# Mutating a minibinder against acyl carrier protein

The target is bacterial acyl carrier protein.

Target sequence: MNERNNLSNTSNAANDNVVLADLGTMIREVIGEEWAEDVPIEMETSFAKDLELESIEFVALAERLKEKFGKEVDFAGWLGSMELEQILQLRVGQLVEFIVRCNSASPTA

Starting binder sequence: SDRERLARATAEIIAEADRRLTAAGISPETITIVLAAQLRRIQRYIDAAPPSEGVEDLIERIRRKMAEEVDKVIEYFAQ

This is the structural model for those sequences.
Amino acid sequence: MNERNNLSNTSNAANDNVVLADLGTMIREVIGEEWAEDVPIEMETSFAKDLELESIEFVALAERLKEKFGKEVDFAGWLGSMELEQILQLRVGQLVEFIVRCNSASPTA
Amino acid sequence: SDRERLARATAEIIAEADRRLTAAGISPETITIVLAAQLRRIQRYIDAAPPSEGVEDLIERIRRKMAEEVDKVIEYFAQ
């Protein structure tokens, strides 16, 4: 769960919640309000099974990620490093953790 | 077998998407995203197909749907 240094990472737990909220807002904007009302967007939410994003919606999400979190968040590179089975089973929480890691290592302002 | 035909068709659909996106000048980063999305979408169509649908009809339906999604991506970046 947490490493020994997670006391210094208390802001990272708060960042996880903020990033999740921001990501949820982006996803809801991409898939449309009517659709989004019925789908919870949480750390365990599956991109494939729960959200069912079309290709263009995934592209739009990736662009919003770059705009919001900066070029440090290389979504395409992250996806490209994954095995097919990992991509098919991708969860929202994995993306949240990736974003937090990128921003913590090299904050963009 | 039907599984082998589906696998071959999937590879062909992905390769065609790659070619079309490349020819349209879409960035390698965006192409990676689209191809990952298409693989997921193709698997969902395969999983959701009624048992009675013939494999060739399923492949044609998937090819058409994926081509339409590529069309949308190209139009998005052309604006």
């Amino acid at each position: 769960m947490n490493e020994r240094n997670n006391l210094s990472n208390t802001s990272n737990a708060a960042n996880d919640n903020v990033v999740l909220a921001d990501l949820g807002t982006m996803i809801r904007e991409v898939i449309g309000e009517e659709w989004a009302e019925d789908v919870p967007i949480e750390m365990e939410t599956s991109f494939a099974k729960d959200l069912e994003l079309e290709s263009i919606e995934f592209v739009a999400l990736a662009e919003r990620l770059k705009e919001k979190f900066g070029k440090e968040v290389d979504f395409a590179g992250w996806l490209g490093s994954m095995e097919l089975e990992q991509i098919l089973q991708l969860r929202v929480g994995q993306l949240v953790e990736f974003i937090v890691r990128c921003n913590s290592a090299s904050p963009t302002a | 077998s039907d599984r082998e035909r589906l696998a071959r068709a999937t590879a062909e659909i992905i390769a065609e998407a790659d070619r079309r996106l490349t020819a349209a000048g879409i960035s390698p980063e965006t192409i990676t995203i689209v191809l990952a999305a298409q693989l997921r979408r193709i698997q969902r169509y395969i999983d959701a197909a009624p048992p009675s649908e013939g494999v060739e009809d399923l492949i044609e339906r998937i090819r058409r749907k994926m081509a339409e999604e590529v069309d949308k991506v190209i139009e998005y970046f052309a604006q």

Every structure and change in binding described here is a computed prediction rather than a measurement.

## I33→T

What happens when threonine replaces this isoleucine in binder helix 2?

Prediction: Binding is expected to be far weaker. In the starting design, the first template, I33 nestles against target F58, V59, A62, F75 and A76. The candidate has no reliable bound structure, plausibly because threonine is too small and polar for this hydrophobic patch.

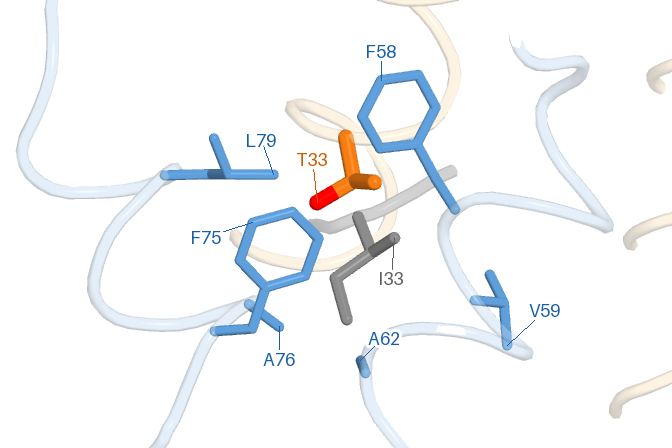
I33→T beside target F58, V59 and F75, with the old side chain gray, the new one orange and target residues blue. Throughout, dashed lines are the polar contacts of just the one model drawn; the description keeps to bonds found in a majority of the models.

## E69→K

How does reversing this charge in binder helix 3 affect binding?

Prediction: The mutation is predicted to impair binding severely. E69 lies near the like-charged target E54, but also hydrogen-bonds to the backbone and side chain of target S55. The candidate cannot be placed confidently, suggesting that those bonds outweigh any repulsion.

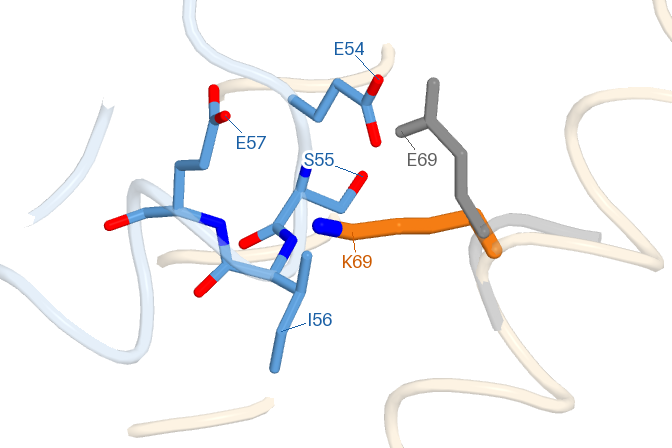
E69→K, laid onto the template's pose, near target E54 and S55.

## R44→K

Does it matter which positive residue occupies this helix 2 position?

Prediction: Lysine is predicted to improve binding. It keeps arginine's salt bridge with target E52 and also packs against that residue, so the shorter side chain may fit this loop better. This candidate becomes the template.

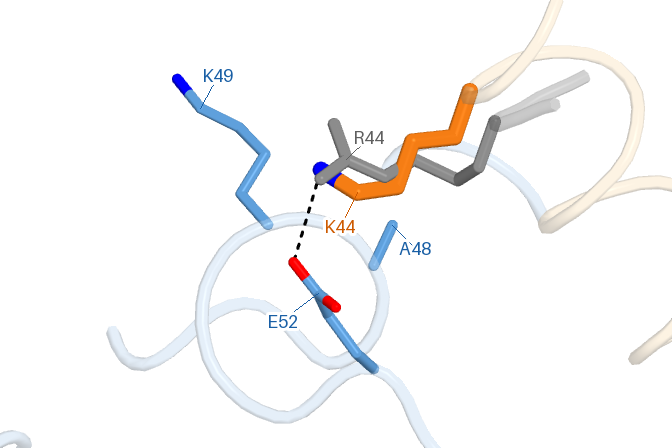
R44→K beside target K49 and E52.

## I33→V + A37→V

What do two valines in helix 2 do?

Prediction: Predicted binding is much weaker, with no dependable pose. In the template, I33 touches target F58, V59 and A76, while A37 meets target S55 and F58. Shrinking one may leave a gap and enlarging the other may cause crowding, but their effects cannot be separated.

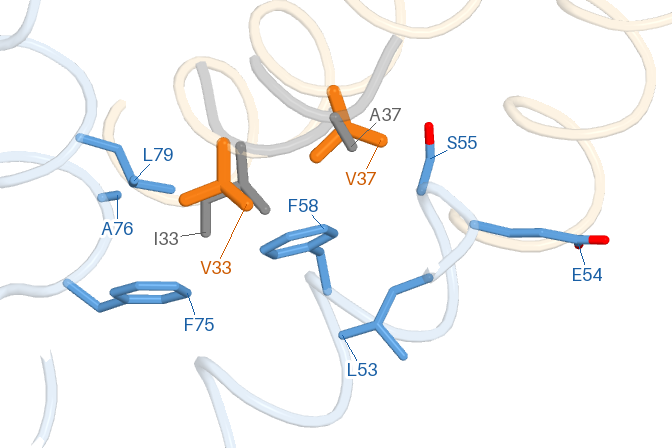
I33→V + A37→V near target S55, F58 and A76.

## E69→R + V73→I

How does helix 3 take to arginine and isoleucine?

Prediction: The pair is predicted to be highly damaging. E69 hydrogen-bonds to target S55, and V73 rests on target S55 and I56. No trustworthy complex emerges; arginine cannot accept hydrogen bonds as glutamate does, and isoleucine's extra bulk may also contribute.

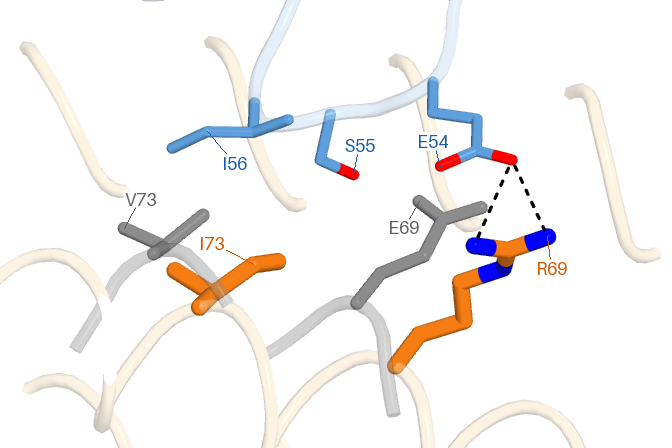
E69→R + V73→I beside target E54, S55 and I56.

## R41→I

What follows from making this helix 2 position hydrophobic?

Prediction: The mutation is predicted to diminish binding. Both side chains contact target E54, and binder K65 gains a salt bridge to it in the candidate. Even so, isoleucine probably suits this acidic neighbour less well than arginine does.

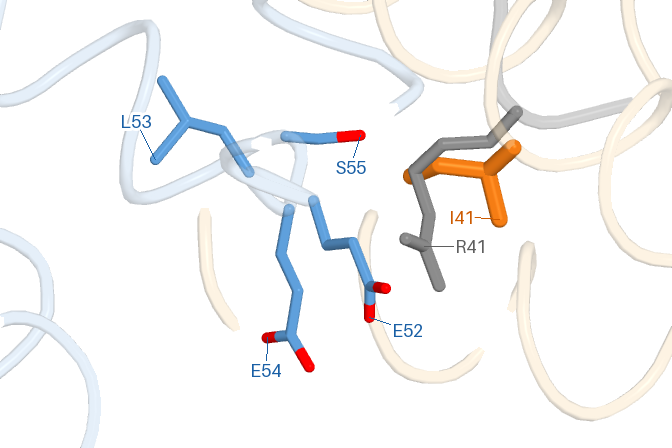
R41→I near target E52 and E54.

## R41→Q + F77→W

How does a candidate with glutamine in helix 2 and tryptophan in helix 3 fare?

Prediction: Its predicted binding is far weaker, and its placement uncertain. In the template, R41 meets target E54 and F77 meets target V59. The lost positive charge, the larger ring or both could be responsible.

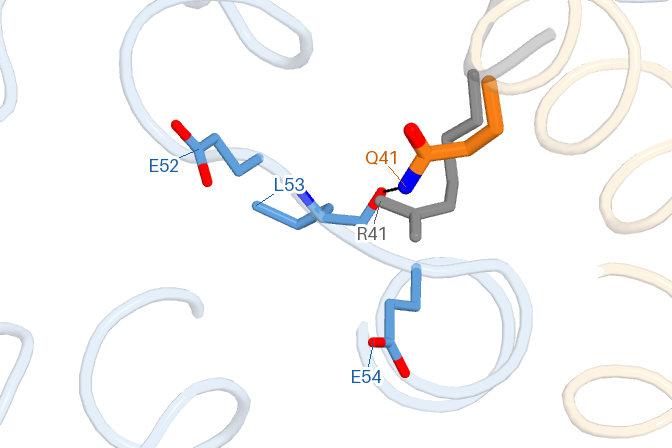
R41→Q beside target E52, L53 and E54.

## E29→W

What if tryptophan replaces this glutamate in helix 2?

Prediction: A large loss of binding is predicted. The template's E29 touches target A76 and forms a salt bridge with target K66, although the target's acidic D74 is close. Tryptophan cannot form that bridge and needs more room, which may explain why no convincing pose is found.

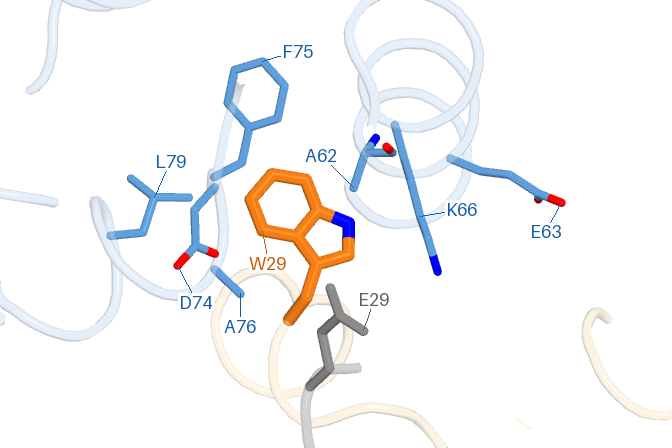
E29→W near target K66, D74 and A76.

## Q43→K

What does an added positive charge do at this helix 2 position?

Prediction: It is predicted to impair binding. Glutamine and lysine both lean on target L88, so the contacts do not explain the difference. A charge beside leucine may simply be unfavorable.

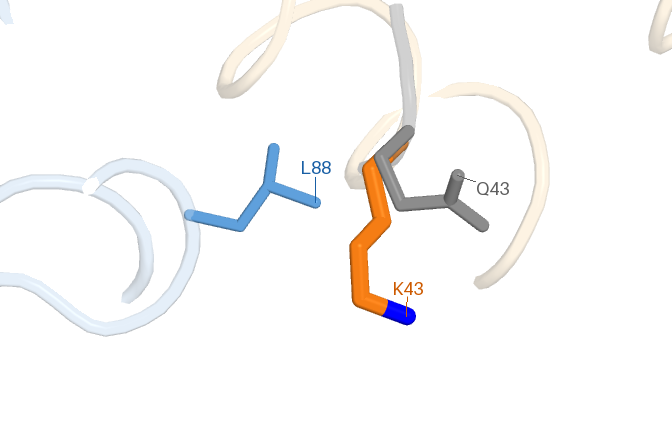
Q43→K beside target L88.

## A36→M + R40→K

How do these mutations, one turn apart in helix 2, affect binding?

Prediction: They are predicted to diminish binding sharply, leaving no credible bound arrangement. A36 touches target I87, while R40 hydrogen-bonds to the backbone of target F47 and L53 and contacts target F47, A48, F58 and L88. Methionine may crowd the first site, or lysine may fail to reproduce arginine's contacts.

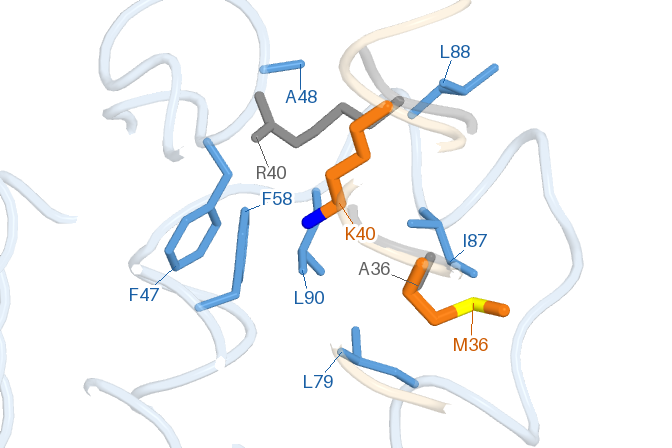
A36→M + R40→K among target F47, F58, I87 and L88.

## Q43→F + E69→L

What comes of adding a hydrophobic residue to each of helices 2 and 3?

Prediction: Predicted binding is much weaker, and the pose is unresolved. Q43 contacts target L88 in the template, and E69 hydrogen-bonds to target S55. Leucine's side chain cannot make those bonds, a likely cost, though phenylalanine may share the blame.

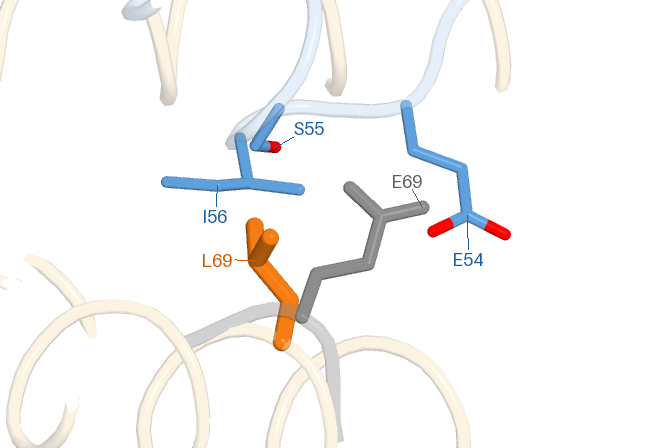
E69→L, laid onto the template's pose, near target E54, S55 and I56.

## K72→R

Can arginine stand in for this lysine in helix 3?

Prediction: The swap is predicted to be very damaging. K72 forms a salt bridge with target E54, and although arginine keeps the charge, the candidate has no reliable pose. The contacts offer no clear reason for so large an effect.

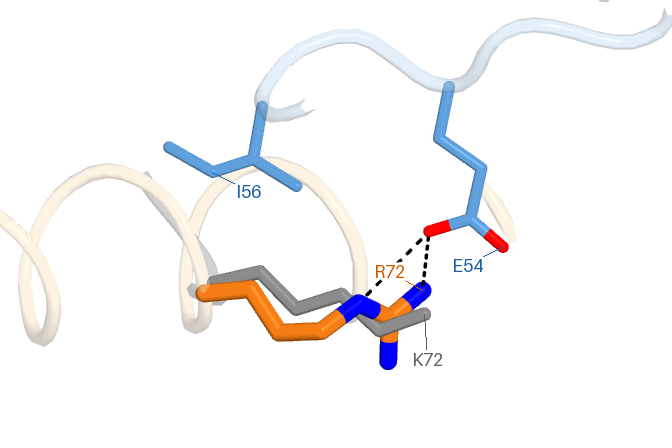
K72→R beside target E54 and I56.

## I33→M + R40→V

What happens with methionine and valine at these helix 2 positions?

Prediction: Predicted binding is weaker. M33 keeps target A76 but trades target F58 and V59 for A62, F75 and L79. V40 retains only target A48 and L88, losing arginine's hydrogen bonds, and binder A36 parts from target I87. Neither mutated position now touches target F58, which may account for the decline.

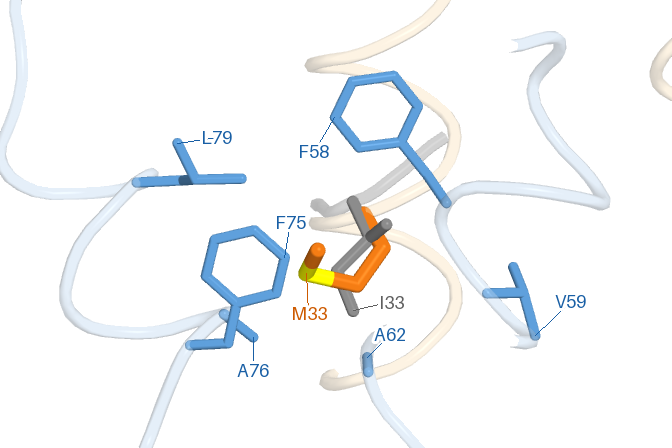
I33→M among target F58, A62, F75 and L79.

## I33→M

How does this methionine fare alone?

Prediction: It is predicted to impair binding greatly. I33's fit against target F58, V59 and A76 gives way to an uncertain pose, suggesting that shape matters here as well as hydrophobicity. The previous candidate suffers less, so R40→V appears to soften the damage.

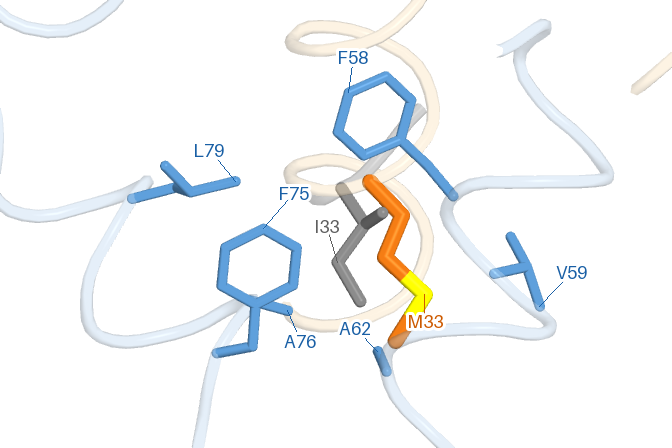
I33→M near target F58, V59 and A76.

## Q38→S + R41→K

What is the effect of shortening these two polar side chains in helix 2?

Prediction: Binding is expected to be far weaker, with no well-defined complex. Q38 only grazes target S55, while R41 lies against target E54. Every replacement of R41 accompanies a loss, hinting that arginine matters, but a role for serine cannot be excluded.

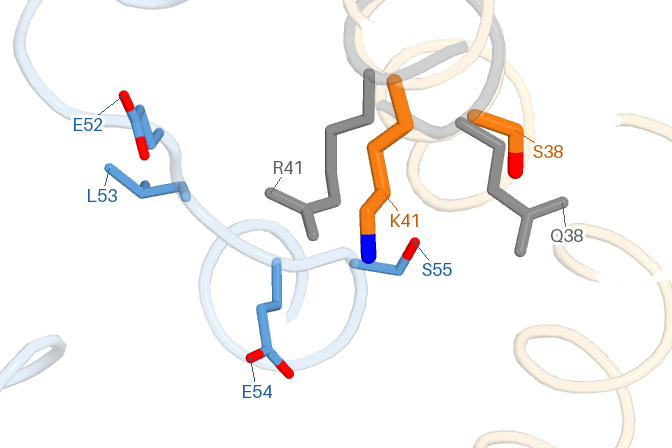
Q38→S + R41→K beside target E54 and S55.

## E69→R

What does this helix 3 arginine do without V73→I?

Prediction: Alone, it is still predicted to be severely damaging, and the binder cannot be positioned reliably. Like lysine and leucine, arginine lacks the carboxylate that bonds E69 to target S55, a plausible common cause of their losses.

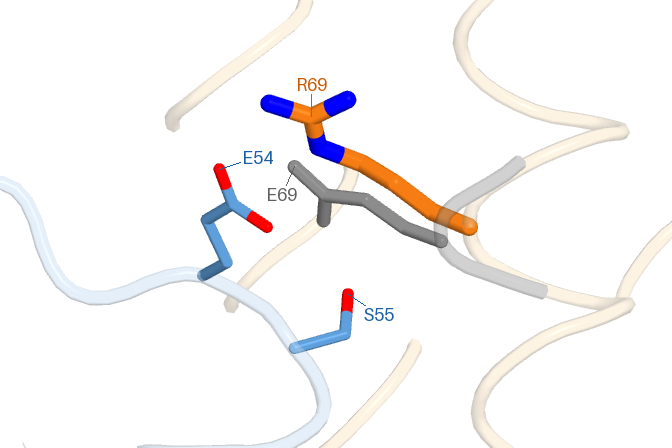
E69→R near target E54 and S55.

## T32→N + I33→V

How do these neighbouring mutations in helix 2 turn out?

Prediction: Together they are predicted to diminish binding steeply. T32 just brushes target A76 and G80, whereas I33 sits against target F58, V59 and A76. Trimming I33 seems the likelier cause, but the candidate has no dependable pose and neither mutation is tested alone.

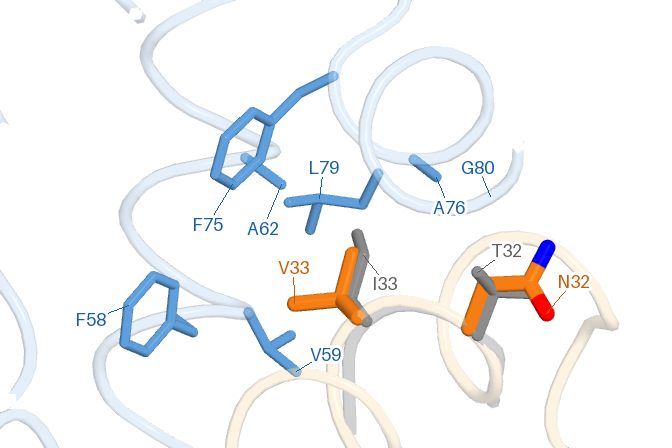
T32→N + I33→V near target F58, A76 and G80.

## T30→I + R40→M

What if two polar residues in helix 2 become hydrophobic?

Prediction: The pair is predicted to boost binding greatly. I30 touches target V59, as threonine does. M40 gives up arginine's backbone hydrogen bonds and contact with target L88, keeps target F47, A48 and F58, and adds target I87 and L90.

Elsewhere, binder T32, I33 and L39 gain packing against target A76, A62 and I87 respectively, while binder V34 loses target S55. Better hydrophobic packing probably explains the gain, though neither mutation can be credited alone. Both are kept.

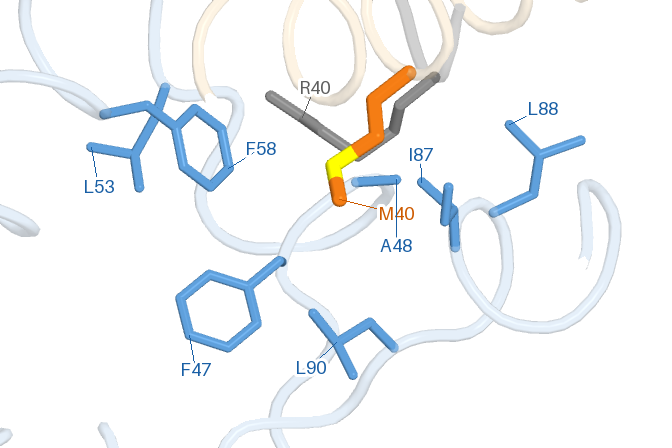
R40→M among target F47, F58, I87 and L90.

## R44→K + T30→I + R40→M

The best design carries these three mutations and is predicted to bind far more strongly than the start, with a confidently modelled interface.

Final binder sequence: SDRERLARATAEIIAEADRRLTAAGISPEIITIVLAAQLMRIQKYIDAAPPSEGVEDLIERIRRKMAEEVDKVIEYFAQ

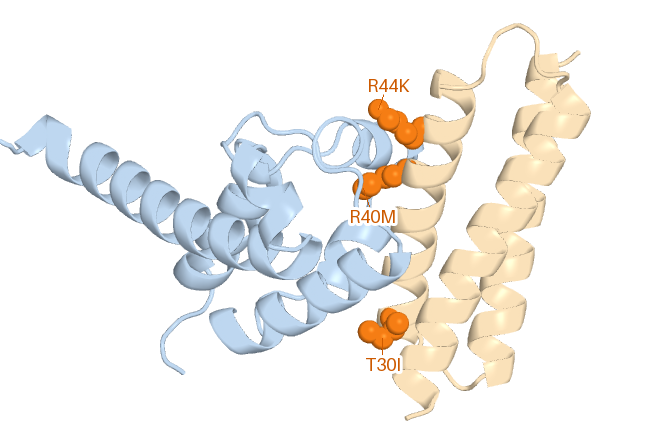
The final complex, with the target pale blue, the binder pale orange and the side chains that differ from the start as orange spheres.

## What this target wants from a binder

The predictions favor a closely fitted hydrophobic face on binder helix 2. Isoleucine at 33 covers the patch around target F58, V59 and A76. Isoleucine at 30 and methionine at 40, favored as a pair, extend that face from target V59 to target F47, I87 and L90. Alanine is retained at 36 and 37, although larger residues there are tested only alongside other mutations.

Around this face, the predictions favor particular polar partners: binder E69 for target S55, binder K44 for target E52, binder R41 and K72 for target E54, and binder E29 for target K66.

On the binder, they argue against threonine or methionine at 33, a positive charge at 69, lysine at 43, isoleucine at 41 and tryptophan at 29. Even charge-preserving swaps depend on the site's preference: lysine is predicted to outperform arginine at both 44 and 72.